# Side-chain swaps in a minibinder against UPF0303 protein P4H10.12

The target is UPF0303 protein P4H10.12 from Schizosaccharomyces pombe, and the binder is a 94-residue minibinder. Nothing here is measured: every structure and outcome is computed.

Target sequence: MFSILKRTDHLEESFLKNPNDNLKELENIIIEQEEALRFSSLSYADCYSLGVIVRDLYAKAAYTAPIVIDITLNGHQVFHLAYDGSSPDNDAFIKRKYATVQRFRMSSMRMGLMMAQQGTTMPAKYDVPAEEYGAFGGGFPIKLTSGIQIGVFCISGLRQIQDHCLIARSIAEFLTTKQ

Starting design: SALERINRLLDEAAEQAEAGSFDPAVVDELRRESAFALLSADEPGGRHIRVHALLIEFVHAANHPGADLARAVRRLAGYYDRNPEIFEEFITGR

Predicted structure:
Amino acid sequence: MFSILKRTDHLEESFLKNPNDNLKELENIIIEQEEALRFSSLSYADCYSLGVIVRDLYAKAAYTAPIVIDITLNGHQVFHLAYDGSSPDNDAFIKRKYATVQRFRMSSMRMGLMMAQQGTTMPAKYDVPAEEYGAFGGGFPIKLTSGIQIGVFCISGLRQIQDHCLIARSIAEFLTTKQ
Amino acid sequence: SALERINRLLDEAAEQAEAGSFDPAVVDELRRESAFALLSADEPGGRHIRVHALLIEFVHAANHPGADLARAVRRLAGYYDRNPEIFEEFITGR
């Protein structure tokens, strides 16, 4: 967990500075996150704990933009929290991030980096409606240690890399303190 | 800057659309710049919805030989001409 947190800090700093110089490096960090940030087990109560951890890390980061947090296991929404100042537009973006993670079994940030590396978009490559999928950060696969995906963890409201890294840090914190 | 490169490439591609013939190098460079702009965008809402959609349409046309590339280029360039501040805001991440 400590090394993946350092890699997450590097990912966020590099993306905010200029992602386009080192896209493959940034994608490799996300692949590492998706492999390391897996659950031996995950209950509905654990999903509530994840939501609380998101709130705690959000506060520590001193973010001001309101967020929406959504955790869905096997199509069942088991945690949803909207901060004051968020709107139904956040829910619309979450649906798009969810669709990407659900179908392609990877984070929506990883999809965005892959599309930019290939000079394409999801509609162009996969022949999907642009409004139904999101190739931008803030959707993350919930996987068991076996590699089986059982859900999707979404955040909407920050810069896309911040949404992504807040999820990754929240899972890392949970795994360190609760599993 | 990405804005200067996209402005130059889009002007050139628009002239080529009117001429009925595209230089593949211009199309490929504009396609790559458009994909990078799409990556840099946060959740595209509000006044950025149209710019985002037009860039996606262009990237699709640039990647598919049967697509109407000239139409995609004219729509993107036409939108920029009518809404330069919104387009520039999207590209620069302002």
């Amino acid at each position: 967990m400590f090394s993946i947190l350092k890699r997450t800090d590097h990912l966020e700093e590099s993306f905010l500075k200029n992602p386009n110089d080192n896209l493959k490096e940034l994608e490799n960090i996300i692949i590492e996150q998706e492999e390391a940030l897996r659950f031996s087990s995950l209950s509905y109560a654990d999903c509530y704990s994840l939501g609380v951890i998101v709130r705690d890390l959000y506060a520590k980061a001193a973010y001001t933009a309101p967020i929406v947090i959504d955790i869905t296991l096997n199509g069942h929404q088991v945690f949803h929290l909207a901060y004051d100042g968020s709107s139904p537009d956040n829910d619309a973006f979450i649906k798009r991030k969810y669709a990407t993670v659900q179908r392609f079994r990877m984070s929506s940030m990883r999809m965005g980096l892959m599309m930019a590396q290939q000079g394409t978009t999801m509609p162009a490559k996969y022949d999907v409606p642009a409004e139904e999928y999101g190739a931008f950060g803030g959707g993350f696969p919930i996987k068991l240690t076996s590699g089986i995906q059982i859900g999707v963890f979404c955040i909407s409201g920050l810069r896309q890399i911040q949404d992504h890294c807040l999820i990754a840090r929240s899972i890392a914190e949970f795994l360190t303190t609760k599993q | 800057s990405a804005l200067e490169r996209i402005n130059r490439l889009l002007d050139e591609a628009a002239e080529q659309a009117e001429a009925g013939s595209f230089d593949p190098a211009v199309v490929d460079e504009l396609r790559r710049e458009s994909a990078f702009a799409l990556l840099s965008a946060d959740e595209p809402g509000g006044r950025h919805i149209r710019v985002h959609a037009l860039l996606i349409e262009f990237v699709h046309a640039a990647n598919h030989p049967g697509a109407d590339l000239a139409r995609a280029v004219r729509r993107l360039a036409g939108y920029y001409d009518r809404n330069p501040e919104i387009f520039e805001e999207f590209i620069t991440g302002r």

The binder sits on the target through helices 2 and 3 and their adjoining loops. On helix 2, Leu39 nestles among target Phe15, Pro19, Gly112, Leu113 and Ala116. In the next loop, Asp42 and Glu43 form salt bridges with target Arg159 and Lys97, respectively. On helix 3, Ile56, Val59 and His60 lie along target Thr120, Thr121, Pro123, Ala124 and Ala130.

Each round modifies the baseline, the best design so far. Residues belong to the binder unless marked as the target's.

## Round 1: Phe36→Tyr/Asp42→His

The binder bearing Phe36→Tyr/Asp42→His is predicted to underperform the baseline. On helix 2, Tyr36 keeps the phenylalanine's contacts with target Asn20, Leu23 and Ala116. In the loop, His42 rests against target Gln160 but loses the aspartate's hydrogen bond to that backbone and its salt bridge to target Arg159. Glu43 and Pro44 also lose packing, so a disturbed loop may be responsible, though neither swap is isolated. Both are dropped.

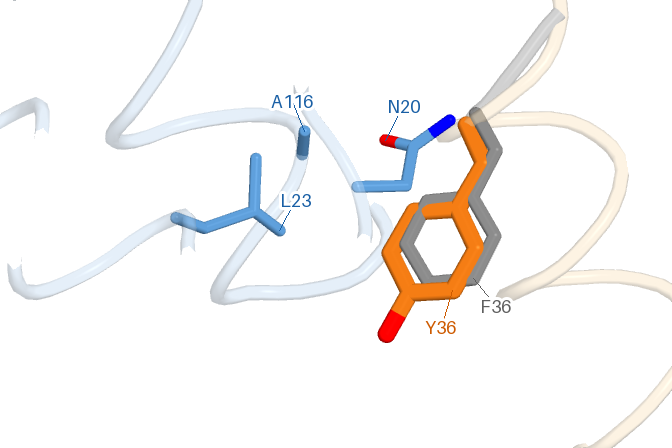
Phe36→Tyr beside target Asn20, Leu23 and Ala116, with the old side chain gray, the new one orange and target residues blue. Each close-up shows one of several predicted models, with close polar atoms joined by dashes; the text goes by what most predictions agree on, which may be fewer bonds.

## Round 2: Ser40→Thr/Ile56→Phe

When Ser40→Thr/Ile56→Phe is introduced, predicted binding declines. Position 40 on helix 2 only grazes the target with either side chain. Phe56 retains target Pro123 and Ala130 and adds target Thr121, while contacts rearrange elsewhere and Pro44 leaves target Phe136. The larger ring may alter how the binder sits, but its effect cannot be separated from the threonine's. The baseline stands.

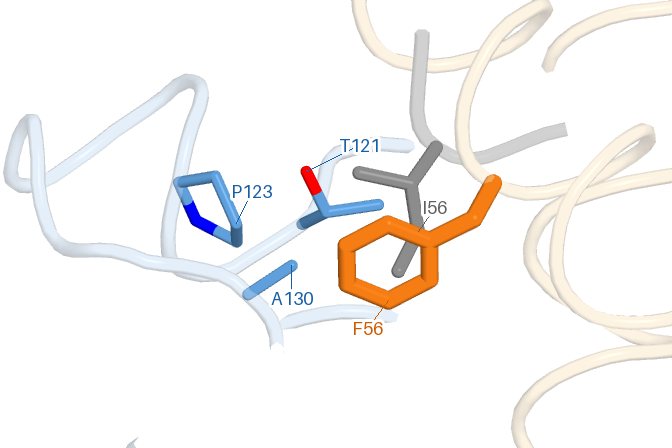
Ile56→Phe with target Thr121, Pro123 and Ala130.

## Round 3: Leu38→Gln/Leu39→Trp/Val59→Leu

Leu38→Gln/Leu39→Trp/Val59→Leu is strongly unfavorable for modelled binding. Position 38 stays marginal, near target Thr121. Trp39 keeps the leucine's partners, adds target Leu23 and Met109, and hydrogen-bonds to the backbone of target Pro19. On helix 3, however, Leu59 loses target Thr120 and Ile56 loses target Ala130. Extra bulk may spoil the overall fit even as it adds contacts, though no single swap can be blamed. None is kept.

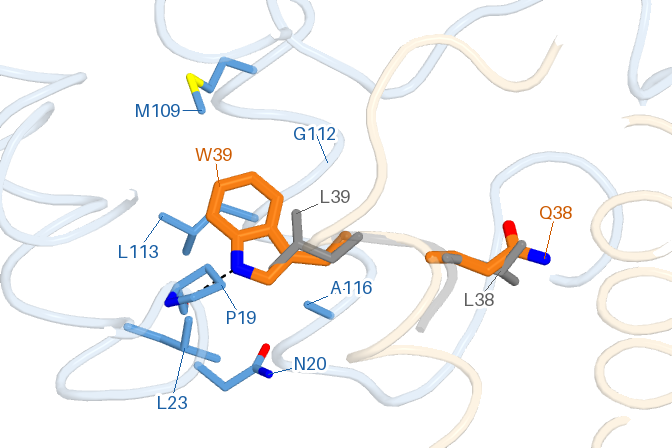
Leu39→Trp and Leu38→Gln with target Pro19, Leu23, Met109, Leu113 and Ala116 among the residues drawn.

## Round 4: Asp42→Tyr/His64→Leu

The binder bearing Asp42→Tyr/His64→Leu is expected to stick to the target far worse than the baseline. Tyr42 still lies against target Arg159 but makes none of the aspartate's polar bonds, and neighboring Glu43 loses packing against target Lys97 and Phe136. Just past helix 3, Leu64 gives up the histidine's packing and hydrogen bond with target Ala124. As in round 1, a ring at 42 accompanies poorer Glu43 packing, which suggests that bulk suits this loop badly. Both swaps are discarded.

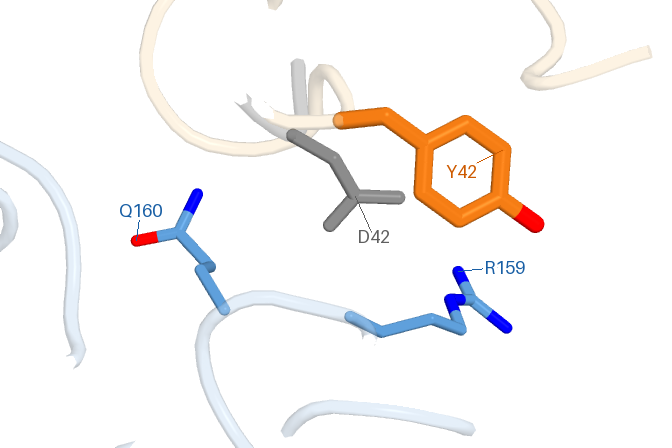
Asp42→Tyr with target Arg159 and Gln160.

## Round 5: His60→Tyr

The binder bearing His60→Tyr is predicted to outperform the baseline. His60 meets only target Ala124, whereas Tyr60 also covers target Pro123 and hydrogen-bonds to target Asp127. Aromatic rings fit well against proline, and a hydroxyl is a good donor for a carboxylate, so the longer side chain probably helps in both ways. This design becomes the baseline.

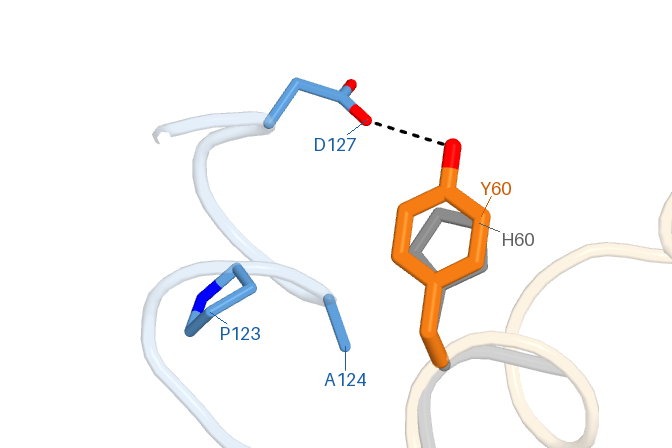
His60→Tyr with target Pro123, Ala124 and Asp127.

## Round 6: Phe36→Arg/Asp42→Gly/His64→Asn

With Phe36→Arg/Asp42→Gly/His64→Asn introduced, computed binding improves. Arg36 keeps the phenylalanine's contact with target Asn20 and adds a hydrogen bond from its own backbone, while Ser40 bonds to the same residue. Gly42 surrenders the aspartate's salt bridge and hydrogen bond, and Asn64 merely brushes target Ala124.

The bridge to target Arg159 is thus dispensable in this combination. Better polar pairing or a more pliable loop may offset the losses, but the credit cannot be divided. All three swaps carry forward.

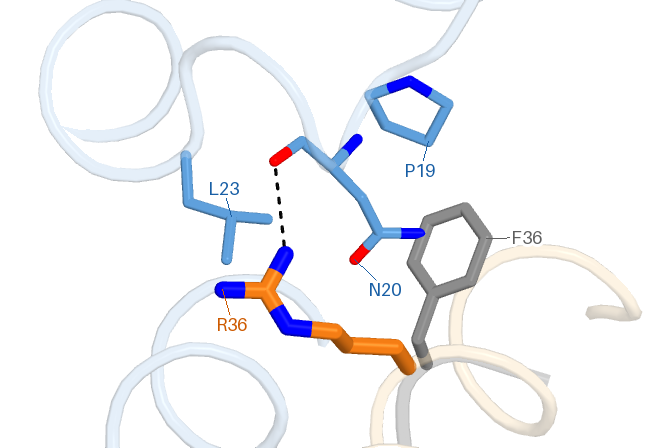
Phe36→Arg with target Pro19, Asn20 and Leu23.

## Round 7: Leu39→Lys

Leu39→Lys is highly unfavorable for predicted binding. Leucine fills the largely nonpolar pocket around target Phe15, Leu113 and Ala116, and with lysine the binder can no longer be placed reliably. The likely cause is the cost of burying a charge there, which marks Leu39 as an anchor. Leucine stays.

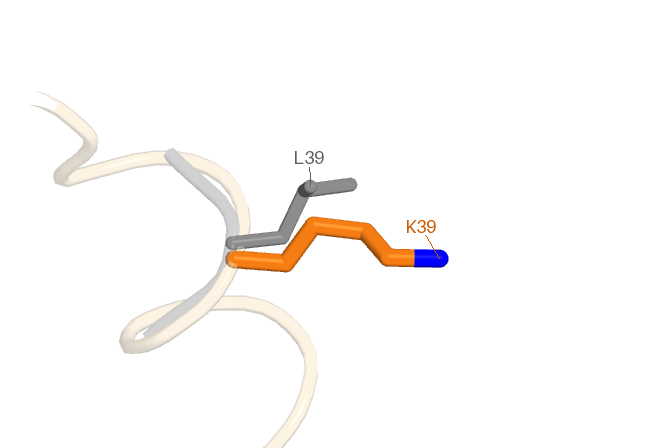
Leu39→Lys, with the old binder laid onto the new pose and no target residue close enough to draw.

## Round 8: Ala35→Leu/Val59→Thr

The binder bearing Ala35→Leu/Val59→Thr is expected to hold the target less well than the baseline. Ala35 on helix 2 sits against target Gly119 and Thr120, but the pose shifts and Leu35 meets target Asn20 and Ala116 instead. Thr59 loses the valine's hold on target Thr120 and Thr121, and Arg31 loses its bonds to the backbone of target Gln118 and Gly119.

A new salt bridge from Arg32 to target Asp21 does not make up the difference. Bulk at 35, polarity at 59 or both may dislodge the binder from this stretch. Neither swap is kept.

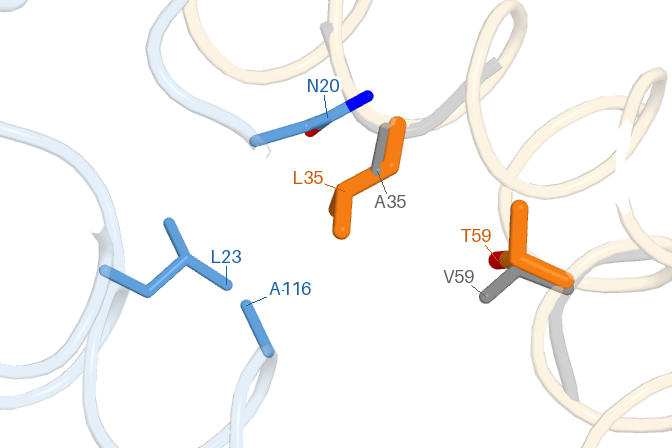
Ala35→Leu/Val59→Thr with target Asn20, Leu23 and Ala116, the old binder laid onto the new pose.

## Round 9: Glu18→Arg/Ser40→Ala/Val59→Ile

The binder bearing Glu18→Arg/Ser40→Ala/Val59→Ile is predicted to perform much like the baseline. Position 18 on helix 1 has no lasting target contact either way. Ala40 loses the serine's hydrogen bond to target Asn20, and Tyr60 loses its bond to target Asp127. Ile59, branched and nonpolar like valine, preserves the contacts with target Thr120 and Thr121. The effects may be small or may cancel. The baseline is unchanged.

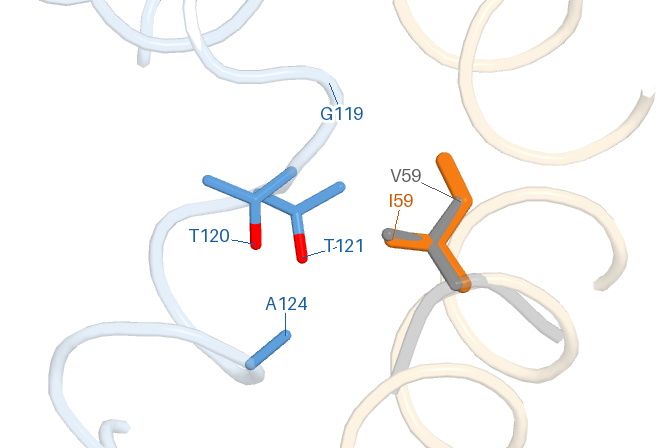
Val59→Ile with target Gly119, Thr120, Thr121 and Ala124.

## Round 10: Arg36→Lys/Glu43→Phe

When Arg36→Lys/Glu43→Phe enters the baseline, modelled binding weakens. Lys36 reproduces the arginine's contacts with target Asn20. Phe43 keeps target Phe93 and Phe136 and reaches target Arg96, but forfeits the salt bridge to target Lys97, while Pro44 loses both target rings. The contacts point to position 43 as the likelier cause, even though the swap removes a negative charge near target Asp163. Both swaps are dropped.

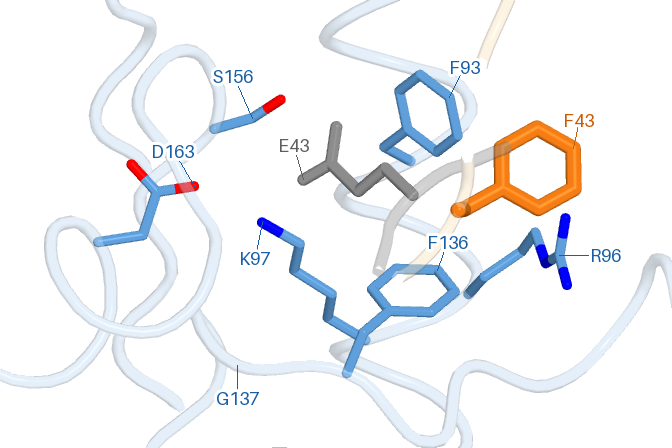
Glu43→Phe amid target residues including Phe93, Arg96, Lys97, Phe136 and Asp163.

## Round 11: Gly78→Ala

Gly78→Ala is about neutral for predicted binding. Neither residue makes steady contact with the target from this site on helix 4. Alanine generally suits helices better than glycine, but no benefit shows here, and Asn63 loses contact with target Ala124 at no evident cost. Glycine stays.

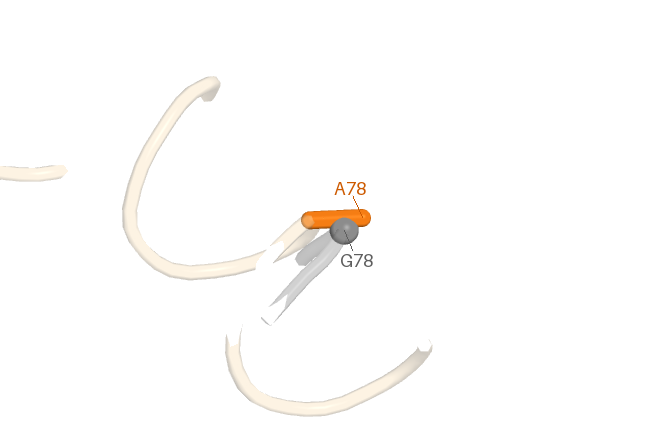
Gly78→Ala, with no target residue near enough to draw.

## Round 12: Ser40→Ala/Asn64→His

The binder bearing Ser40→Ala/Asn64→His is expected to stick slightly better than the baseline. Ala40 again gives up the hydrogen bond to target Asn20, while the restored His64 settles against target Ala124, which asparagine only skims. That regained packing may explain the small gain, though the swaps are not separated. Both carry forward.

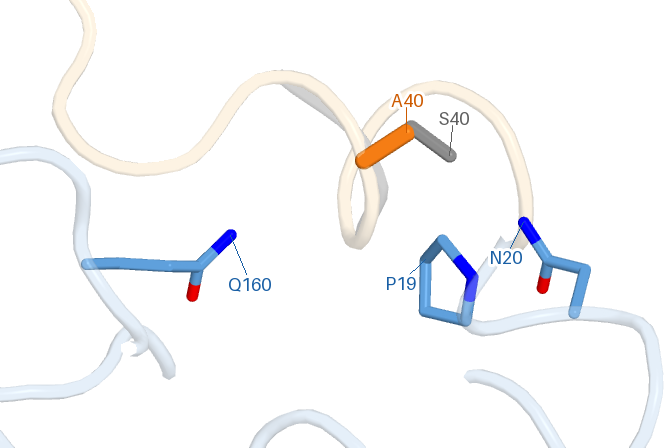
Ser40→Ala with target Pro19, Asn20 and Gln160.

## Round 13: Arg31→Tyr/Arg36→Ser/Val59→His

The binder bearing Arg31→Tyr/Arg36→Ser/Val59→His is predicted to fall far short of the baseline. Before the swaps, Arg31 bonds to the backbone of target Gln118 and Gly119, Arg36 engages target Asn20, and Val59 rests on target Thr120 and Thr121. The variant has no trustworthy placement, so its contacts cannot be read. Changing these supports together probably removes too much of the interface. None of the swaps is kept.

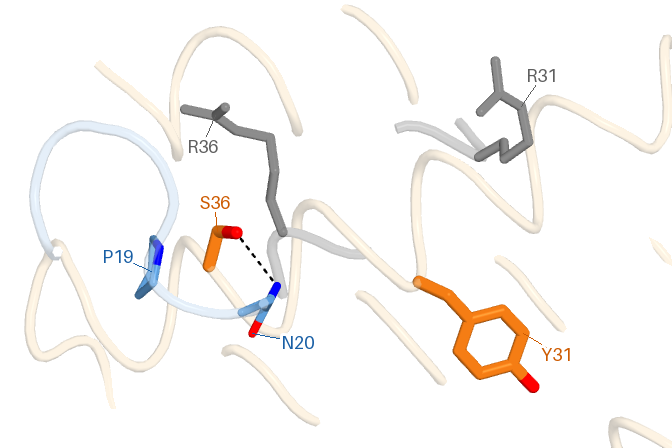
Arg36→Ser and Arg31→Tyr with target Pro19 and Asn20, the old binder laid onto the new pose.

## Round 14: Ala53→Tyr

When Ala53→Tyr is introduced, computed binding improves slightly. Ala53 on helix 3 has no stable target contact, but tyrosine reaches target Ala130 and Glu131 and hydrogen-bonds to target Arg96. Nearby, His52 also bonds to target Arg96, and Ile49 meets target Phe93. Arg31, Leu39 and Glu43 each lose some contact, which may be why extending the interface helps only a little. Tyr53 joins the baseline.

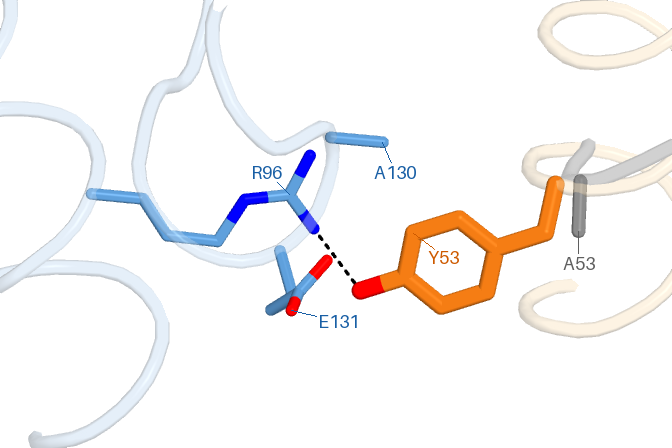
Ala53→Tyr with target Arg96, Ala130 and Glu131.

## Round 15: Glu43→Asp

Glu43→Asp is unfavorable for predicted binding. Aspartate keeps the salt bridge to target Lys97 and the contact with target Phe136, and remains near the like charge of target Asp163. Being shorter, it misses target Phe93 and the hydrogen bond to target Ser156. Tyr53 also loses its bond to target Arg96. Reach appears to matter here as well as charge, and glutamate stays.

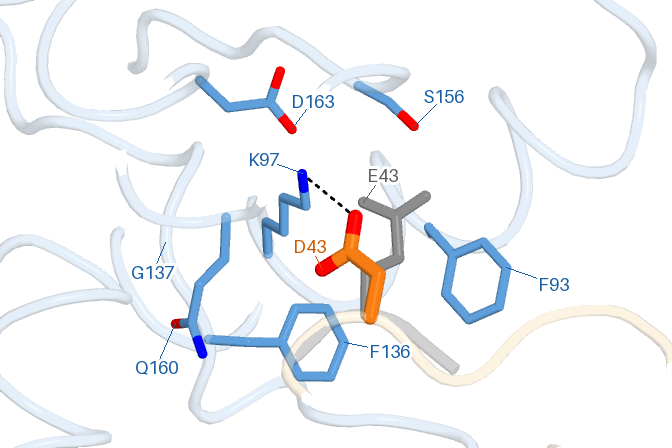
Glu43→Asp amid target residues including Phe93, Lys97, Phe136, Ser156 and Asp163.

## The final design

The best design comes from round 14 and is predicted to bind far better than the start. It carries Phe36→Arg/Ser40→Ala/Asp42→Gly/Ala53→Tyr/His60→Tyr, and its interface is modelled with confidence.

Final sequence: SALERINRLLDEAAEQAEAGSFDPAVVDELRRESARALLAAGEPGGRHIRVHYLLIEFVYAANHPGADLARAVRRLAGYYDRNPEIFEEFITGR

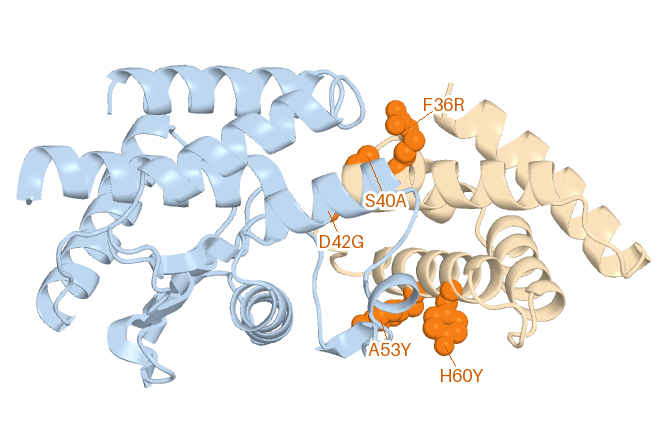
The whole final complex, with the target pale blue, the binder pale orange and side chains that differ from the start as orange spheres.

## What this target wants from a binder

Single swaps give the clearest guidance. The predictions favor leucine at 39 in the nonpolar pocket around target Phe15 and Leu113, and glutamate at 43, long enough to engage target Phe93, Lys97 and Ser156 together. They also favor tyrosines on helix 3 that combine packing with a hydrogen bond: plainly at 60, toward target Pro123 and Asp127, and slightly at 53, toward target Arg96.

Combined swaps support more tentative preferences. The favored designs have arginine at 31 and 36 for hydrogen bonding, small residues at 35, 40 and 42, isoleucine at 56 and histidine at 64. Position 59 appears to suit a branched nonpolar side chain, valine or isoleucine, against target Thr120 and Thr121.

The predictions argue against lysine at 39 and a shorter acid at 43. Less firmly, they disfavor aromatic rings at 39, 42, 43 and 56, extra bulk at 35 and polar residues at 59. Added contacts alone are a poor guide, because several variants gain them while losing their fit elsewhere.